# Side-chain recognition between a minibinder and a DUF7684 protein

The target was a DUF7684 family protein from an unclassified Pseudomonas. Its binding site combined a short strand with neighbouring helices and loops, placing acidic side chains around a patch of tyrosines and glycines.

Target sequence: MMEKCKNGRILLVTDVEYLEEGLGFGWVPYVVLITAYSKPSVEGVVLCKLVNMLLGRGAKSFICAGPFSEALHDEIDRVIYERCEYFHAEEELEVTTTYHDDEPVDDVVGYFVYGASIPDTKSGGLLAIIGEGGQEVRDCLNKYVTKDALK

Starting minibinder, 93 residues: PSEEEAREVAEEILEELEELLEEIREEGIEAGILDANFYEAGGRYILAVLVRVPKEFGEDLREVILLFQDDLDEEMIPINLSGRPAVVRVRIP

The predicted pose of the binder on its target:
């Protein structure tokens, strides 16, 4: 579902297992929030493919939220370093990653919406991938969405 | 604090961070502030700073930030430094 945040940025909220190619990638997702409330959601080949796709589409920041967020963060970092090596591309190392396993949801979501931008892409898209157990994060995102969404 | 007061504190924090990073650069080490964002979340004003600093200087960076939070120690936000551009977030008292 596409929505408009109070800062004017476009937000797409989706599920990692149901991310469809036709839904959000007509625009560049700059900042990605991924919840990690279930350990299986941070593993394996599916995550690697997702991260590679997002990096290829221009993602510059990955924000991992939840009890298993450090593991997710470490896997994303591993993919970034592998891409840097494979493509001989030091610019891949400019992508930021953070994890947030022990902080209020309001702080993480506020950081996602307002804090994670870099100057070149402050108007870029926001992508929130909400996995199993991430309802509190999803509910919190609604505080940052205008009622004047694109409809 | 008012937004104006909080923004002034954020500017002081940024000045101190730049001084630390400049000392690191004078030693020939890549370091710098890449961006900073001032915003409101969780009922507080927040300064989020994107920095490049070697991992071994993370504690020095944390100490500079704590100088501005001394009266409100519970407002310190954990720093997660990976040796790549990292984010420091500070709740403004």
């Amino acid at each position: 579902m596409m929505e408009k945040c109070k800062n004017g940025r476009i937000l797409l909220v989706t599920d990692v297992e149901y991310l469809e190619e036709g839904l959000g990638f007509g625009w560049v997702p700059y900042v990605v929030l991924i919840t990690a409330y279930s350990k299986p959601s941070v593993e394996g080949v599916v995550l690697c493919k997702l991260v590679n796709m997002l990096l290829g589409r221009g993602a510059k920041s990955f924000i991992c939220a939840g009890p298993f967020s450090e593991a997710l963060h470490d896997e994303i970092d591993r993919v970034i370093y592998e891409r840097c090596e494979y493509f001989h591309a030091e610019e891949e190392l400019e992508v930021t990653t953070t994890y947030h396993d022990d902080e209020p949801v309001d702080d993480v979501v506020g950081y996602f919406v307002y804090g994670a931008s870099i100057p070149d892409t402050k108007s870029g898209g926001l992508l929130a991938i909400i996995g199993e157990g991430g309802q509190e994060v999803r509910d919190c995102l609604n505080k940052y969405v205008t009622k004047d969404a694109l409809k | 604090p008012s937004e104006e007061e909080a923004r002034e504190v954020a500017e002081e924090i940024l000045e101190e961070l730049e001084e630390l990073l400049e000392e690191i650069r004078e030693e020939g080490i890549e370091a710098g502030i890449l961006d900073a964002n001032f915003y409101e979340a969780g009922g507080r004003y927040i300064l989020a700073v994107l920095v490049r600093v070697p991992k071994e200087f993370g504690e020095d960076l944390r100490e500079v930030i704590l100088l501005f939070q001394d009266d409100l120690d519970e407002e310190m936000i954990p720093i997660n430094l990976s040796g790549r551009p990292a984010v420091v977030r500070v709740r403004i008292p």

All structures and binding effects described here were computed, and none was measured.

The starting binder engaged the site mainly through its strands. On strand 1, D35 and N37 met the target's G115 to K122 segment, while Y39 lay against target G110, Y111, Y114 and G115. On strand 4, V87 and R89 also touched target Y111. Binder R52, R84, R89 and R91 formed salt bridges with target E94, D77, E103 and D107, respectively. Each variant was made from, and compared with, the best design so far, called the working design.

## A41Y and R91I

This pair was predicted to bind far more weakly. Replacing the small A41 on strand 1, tyrosine gained packing and hydrogen bonds with target D106 and Y144. However, I91 lost the salt bridge to target D107, and binder D35 and N37 let go of target K122. The new contacts apparently could not repay these losses.

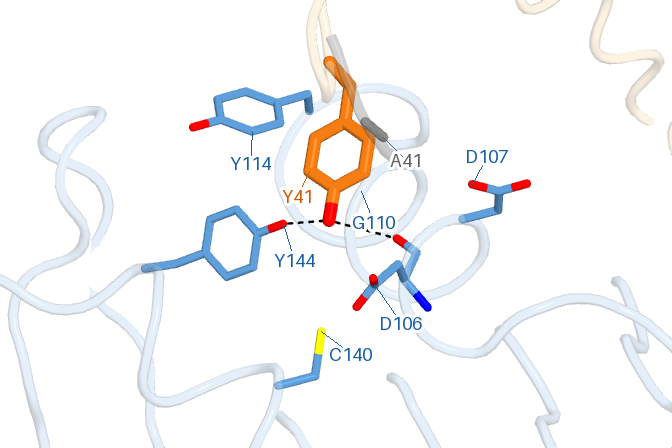
A41Y, with the old side chain in gray, the new one in orange and target residues including D106, Y114 and Y144 in blue. In every panel, a dashed line is a polar contact in that particular model; only those that persist from model to model count as bonds in the text.

## L50D, N80I, P85R and R89Y

The variant ranked lower. I80 on strand 3 packed against target T98, and R85 hydrogen-bonded to target T96 and the E94 backbone. Y89 stayed on target Y111 but lacked arginine's links to target H100 and E103. On strand 2, D50 put a charge near the nonpolar target I118, another possible cost.

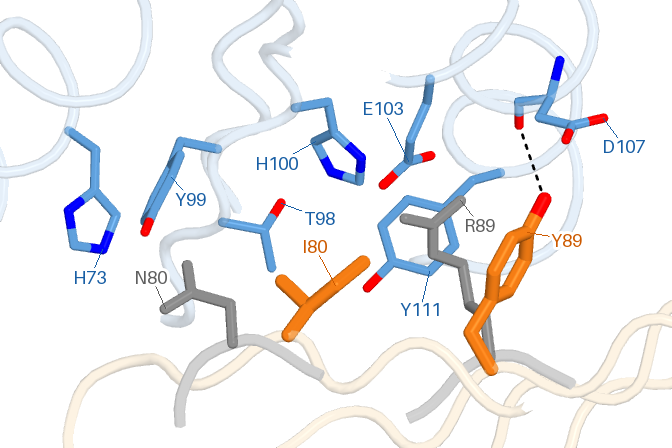
R89Y and N80I with target T98, H100, E103 and Y111.

## D35L and R84M

The predicted effect was strongly negative. Loop residue R84 had paired with target D77 and hydrogen-bonded to target T97 and the V95 backbone. Methionine, lacking its charge and donors, only grazed T97. L35 exchanged target P119 and K122 for A116, the binder shifted, and its R91 parted from target D107.

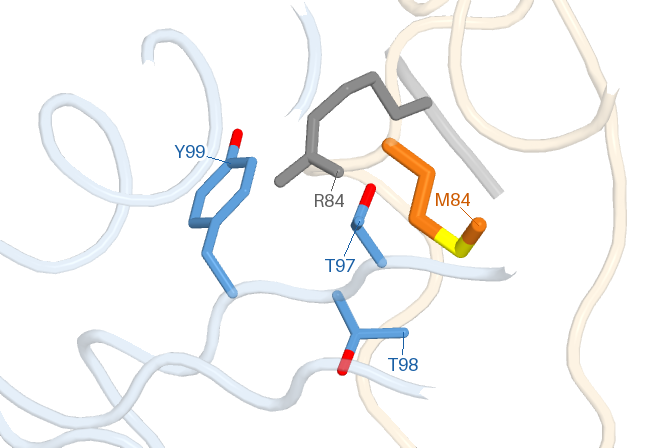
R84M near target T97, T98 and Y99, with the old binder laid onto the new pose.

## L34F, R52Y, N80R and R89H

Together these substitutions were predicted to impair binding severely. Y52 lost the salt bridge to target E94, and the shorter H89 retained only packing on target Y111. R80 reached target E103 without forming a salt bridge, while F34 made no lasting contact. Losing charge pairs on an acidic surface was a plausible cause.

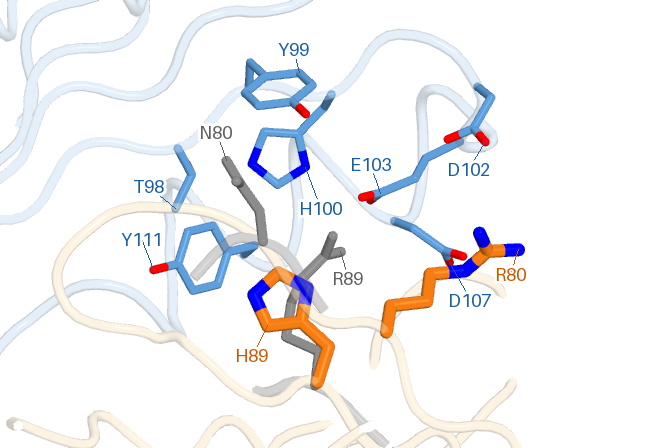
R89H and N80R with target T98, H100, E103 and Y111.

## N80L and V87N

This variant ranked far lower. V87 had rested against target T98 and Y111, whereas the polar asparagine held neither, and L80 merely brushed target E103. The binder moved, and its N37 lost hydrogen bonds to target S117 and K122. The valine's nonpolar fit may have helped to seat the sheet.

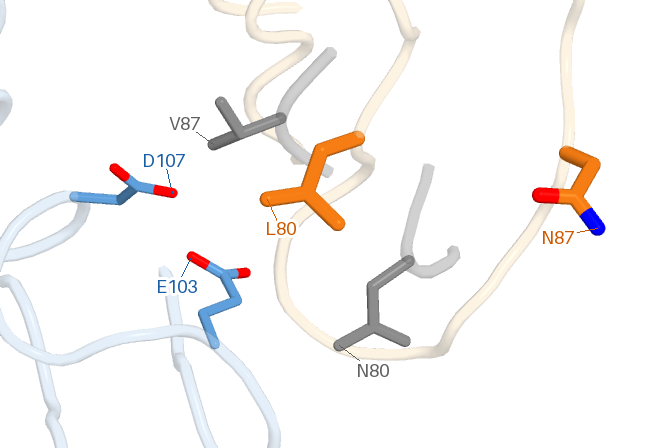
N80L and V87N near target E103 and D107, with the old binder laid onto the new pose.

## D35Y, N37Q, Y39V and A41M

These changes along strand 1 were predicted to weaken binding greatly. No reliable bound arrangement emerged, so the new contacts were unknown. Lengthening N37 may have upset its hydrogen bonds to the backbone of target G115 and S117, and valine offered much less surface than the Y39 ring.

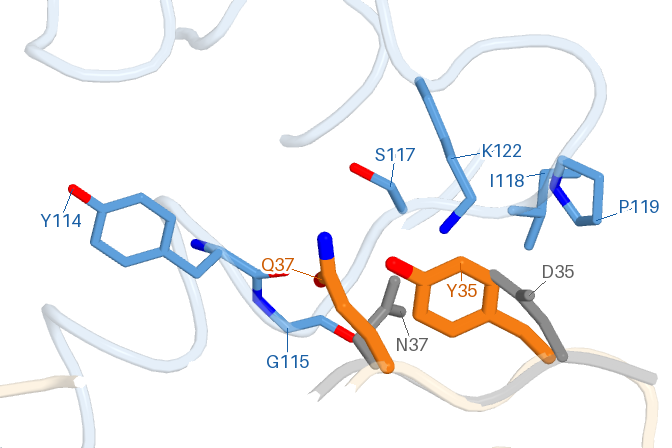
N37Q and D35Y laid onto the earlier pose, beside target G115, S117, P119 and K122.

## D35T and N80T

The variant with both threonines was predicted to bind more tightly and replaced the starting sequence as the working design. T35 gave up the salt bridge to target K122 but packed against target I118 as well as P119. T80 settled on target T98, which asparagine had only skimmed. Threonine suits strands and offers a methyl group for close packing, which could have helped at either position.

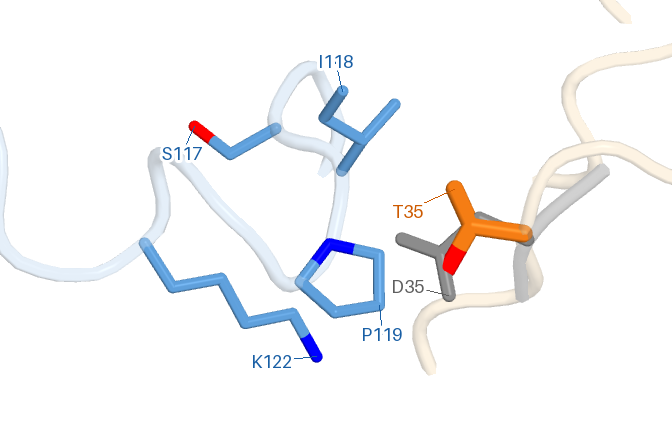
D35T beside target S117, I118, P119 and K122.

## I24V and P85I

Predicted binding was essentially unchanged, and the pair was not kept. Position 24, in helix 1, lay outside the interface. On strand 4, I85 touched target T96, where proline had touched both E94 and T96. Binder S82 gained a hydrogen bond to the target T97 backbone while R84 lost its pairing with target D77, perhaps an even trade.

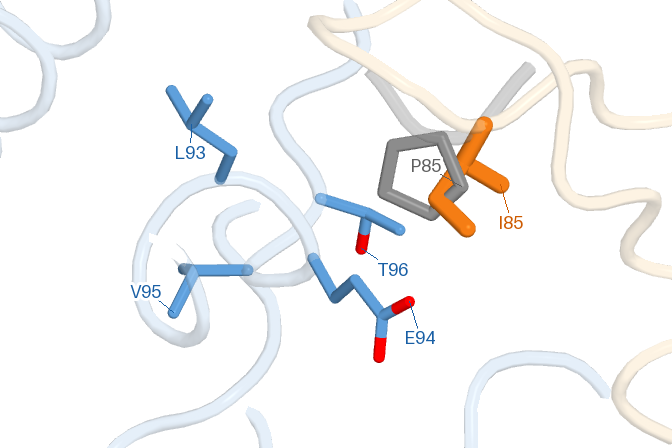
P85I beside target L93, E94, V95 and T96.

## K55E and V87T

The predicted effect of this pair was negative. T87 hydrogen-bonded to target Y111 but lost valine's packing on target T98. As with asparagine earlier, a polar group seemed a poor replacement for a methyl here. E55 in helix 2 made no steady contact, although it made the binder more negative opposite an acidic site.

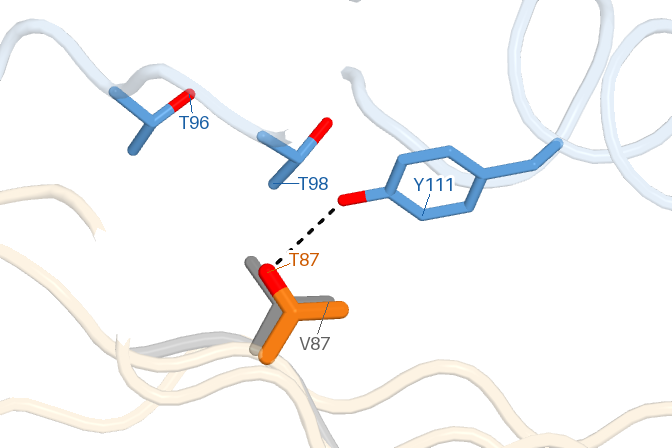
V87T with target T96, T98 and Y111.

## L81I and R89Q

These substitutions were predicted to impair binding. Neutral, shorter Q89 only approached the target, giving up the hydrogen bond to H100, the salt bridge to E103 and the packing on Y111. Binder position 81 had no steady target contact before or after, making the lost arginine the likelier cause.

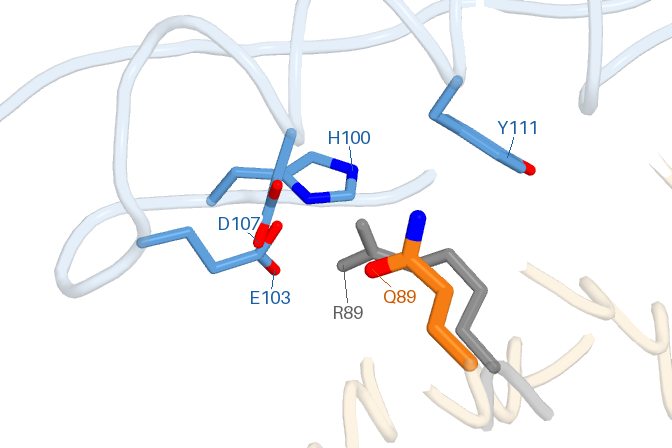
R89Q with target H100, E103, D107 and Y111.

## L81A and R89Y

The variant ranked far below the working design. Y89 hydrogen-bonded to target H100 and E103 and packed on target Y111, retaining arginine's partners without its charge. The contacts alone did not explain so large a fall. A81 did not engage the target, but trimming the leucine may have loosened the binder's own packing.

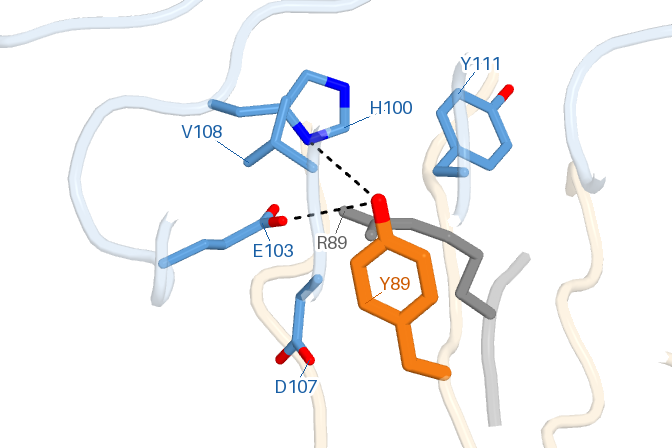
R89Y among target H100, E103, D107, V108 and Y111.

## V53I, E74Q, P78E and P85I

This set was predicted to improve binding and became the working design. I85 packed against target E94 and T96, binder S82 gained hydrogen bonds to target T97, and R84 switched its salt bridge from target D77 to E94. Loop residues I53 and Q74 made no steady contact, and E78 sat near the like charge of target E103.

Removing prolines from strands 3 and 4 may have let the sheet fit the target strand better. Yet P85I had brought no gain alongside I24V, so no single substitution could take the credit.

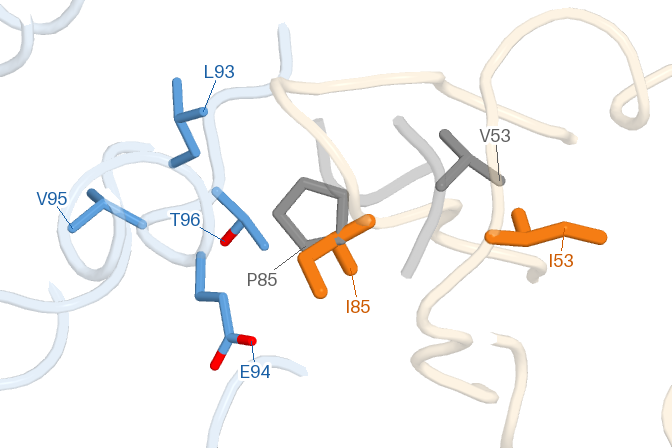
P85I and V53I, shown with target L93, E94, V95 and T96.

## I24V, T35D, I46F and R89Y

The combination was predicted to bind more weakly. D35 recovered the salt bridge to target K122 at the expense of packing on target I118. Y89 reduced the salt bridge with target E103 to a hydrogen bond and lost target H100. New packing of F46 on target D107 evidently did not compensate, and V24 remained outside the interface.

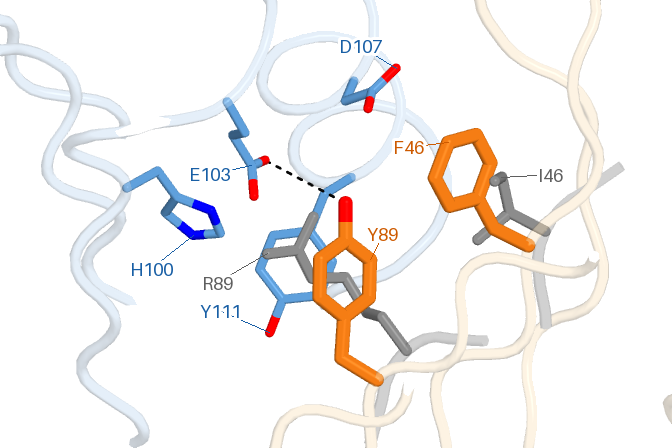
R89Y and I46F with target H100, E103, D107 and Y111.

## I46F and P93V

This pair ranked lower. F46 on strand 2 again met target D107, though a carboxylate is generally a poor partner for a nonpolar ring. The terminal V93 made no steady contact, and binder S82 lost its packing on target T97. These small changes left the cause uncertain.

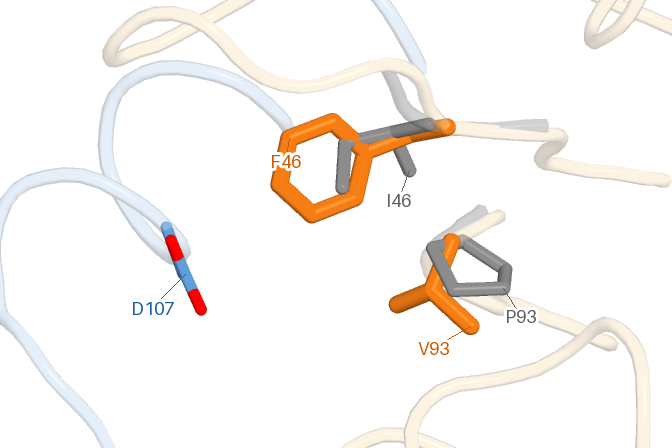
I46F and P93V, shown with target D107.

## N37I and Y39F

The predicted effect was large and negative, and the variant could not be placed reliably on the target. Isoleucine lacked the amide through which N37 had hydrogen-bonded to target G115, S117 and K122, while phenylalanine kept the Y39 ring without its hydroxyl. Chemistry pointed to the amide as the greater loss, but neither substitution was tested alone.

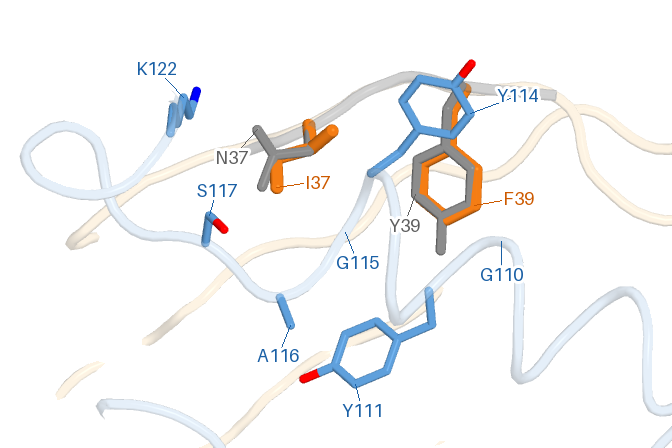
N37I and Y39F laid onto the earlier pose, near target Y111, Y114, G115, S117 and K122.

## T35D and I85P

Restoring these two starting residues was predicted to impair binding markedly. D35 kept its packing on target I118 and P119 and paired with target K122, so little seemed lost there. P85 no longer touched target E94. Binder R52, T80 and S82 lost links to target E94, T98 and the T97 backbone, respectively, although R84 regained target D77. Proline, which lacks a backbone NH, may have disturbed the sheet, but its effect was not separated from that of T35D.

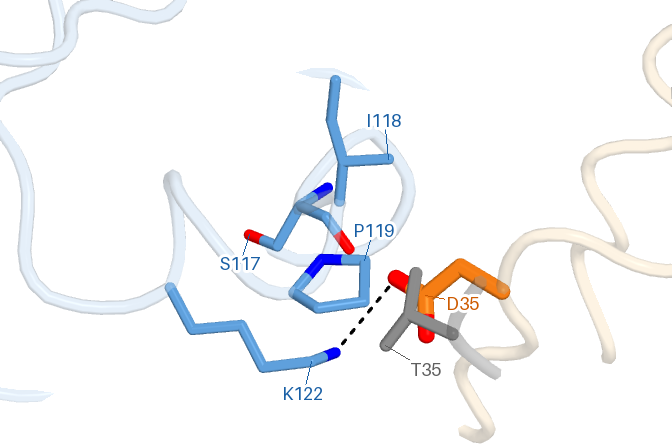
T35D beside target S117, I118, P119 and K122.

## The resulting design

The best design carried D35T, V53I, E74Q, P78E, N80T and P85I. It ranked higher than the start, and its interface was predicted with confidence.

Final sequence: PSEEEAREVAEEILEELEELLEEIREEGIEAGILTANFYEAGGRYILAVLVRIPKEFGEDLREVILLFQDDLDQEMIEITLSGRIAVVRVRIP

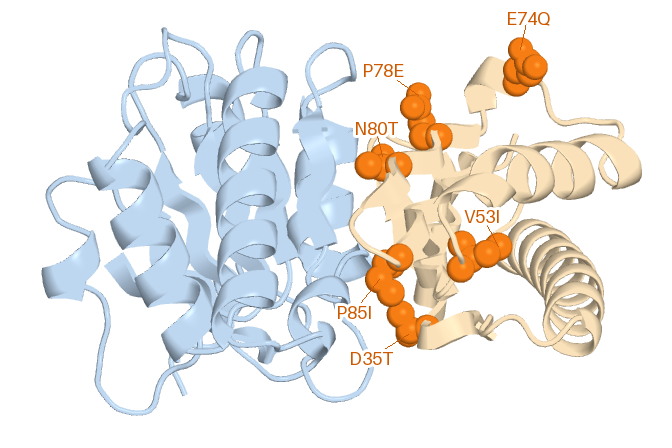
The final complex, with the target in pale blue, the binder in pale orange and side chains that differ from the start as orange spheres.

## What the target wanted from a binder

The predictions favored a sheet with N37 hydrogen-bonding to the backbone of target G115 and S117, Y39 covering the tyrosine and glycine patch, and the compact, nonpolar A48 and V87 against target Y111. Around this centre, binder R44 and R91 paired with target D107, R52 and R84 with target E94, and R89 with target E103. Arginine at 89 combined charge, hydrogen bonding and packing, and every variant replacing it ranked lower, though each carried other substitutions.

The predicted gains came with β-branched residues: threonine at 35 against target I118 and P119, threonine at 80 against target T98, and isoleucine at 85 against target E94 and T96. These were supported as parts of combinations. The predictions disfavored variants that replaced N37 and Y39 together, made position 87 polar, placed phenylalanine at 46, or traded interface arginines for neutral side chains, even when new contacts appeared.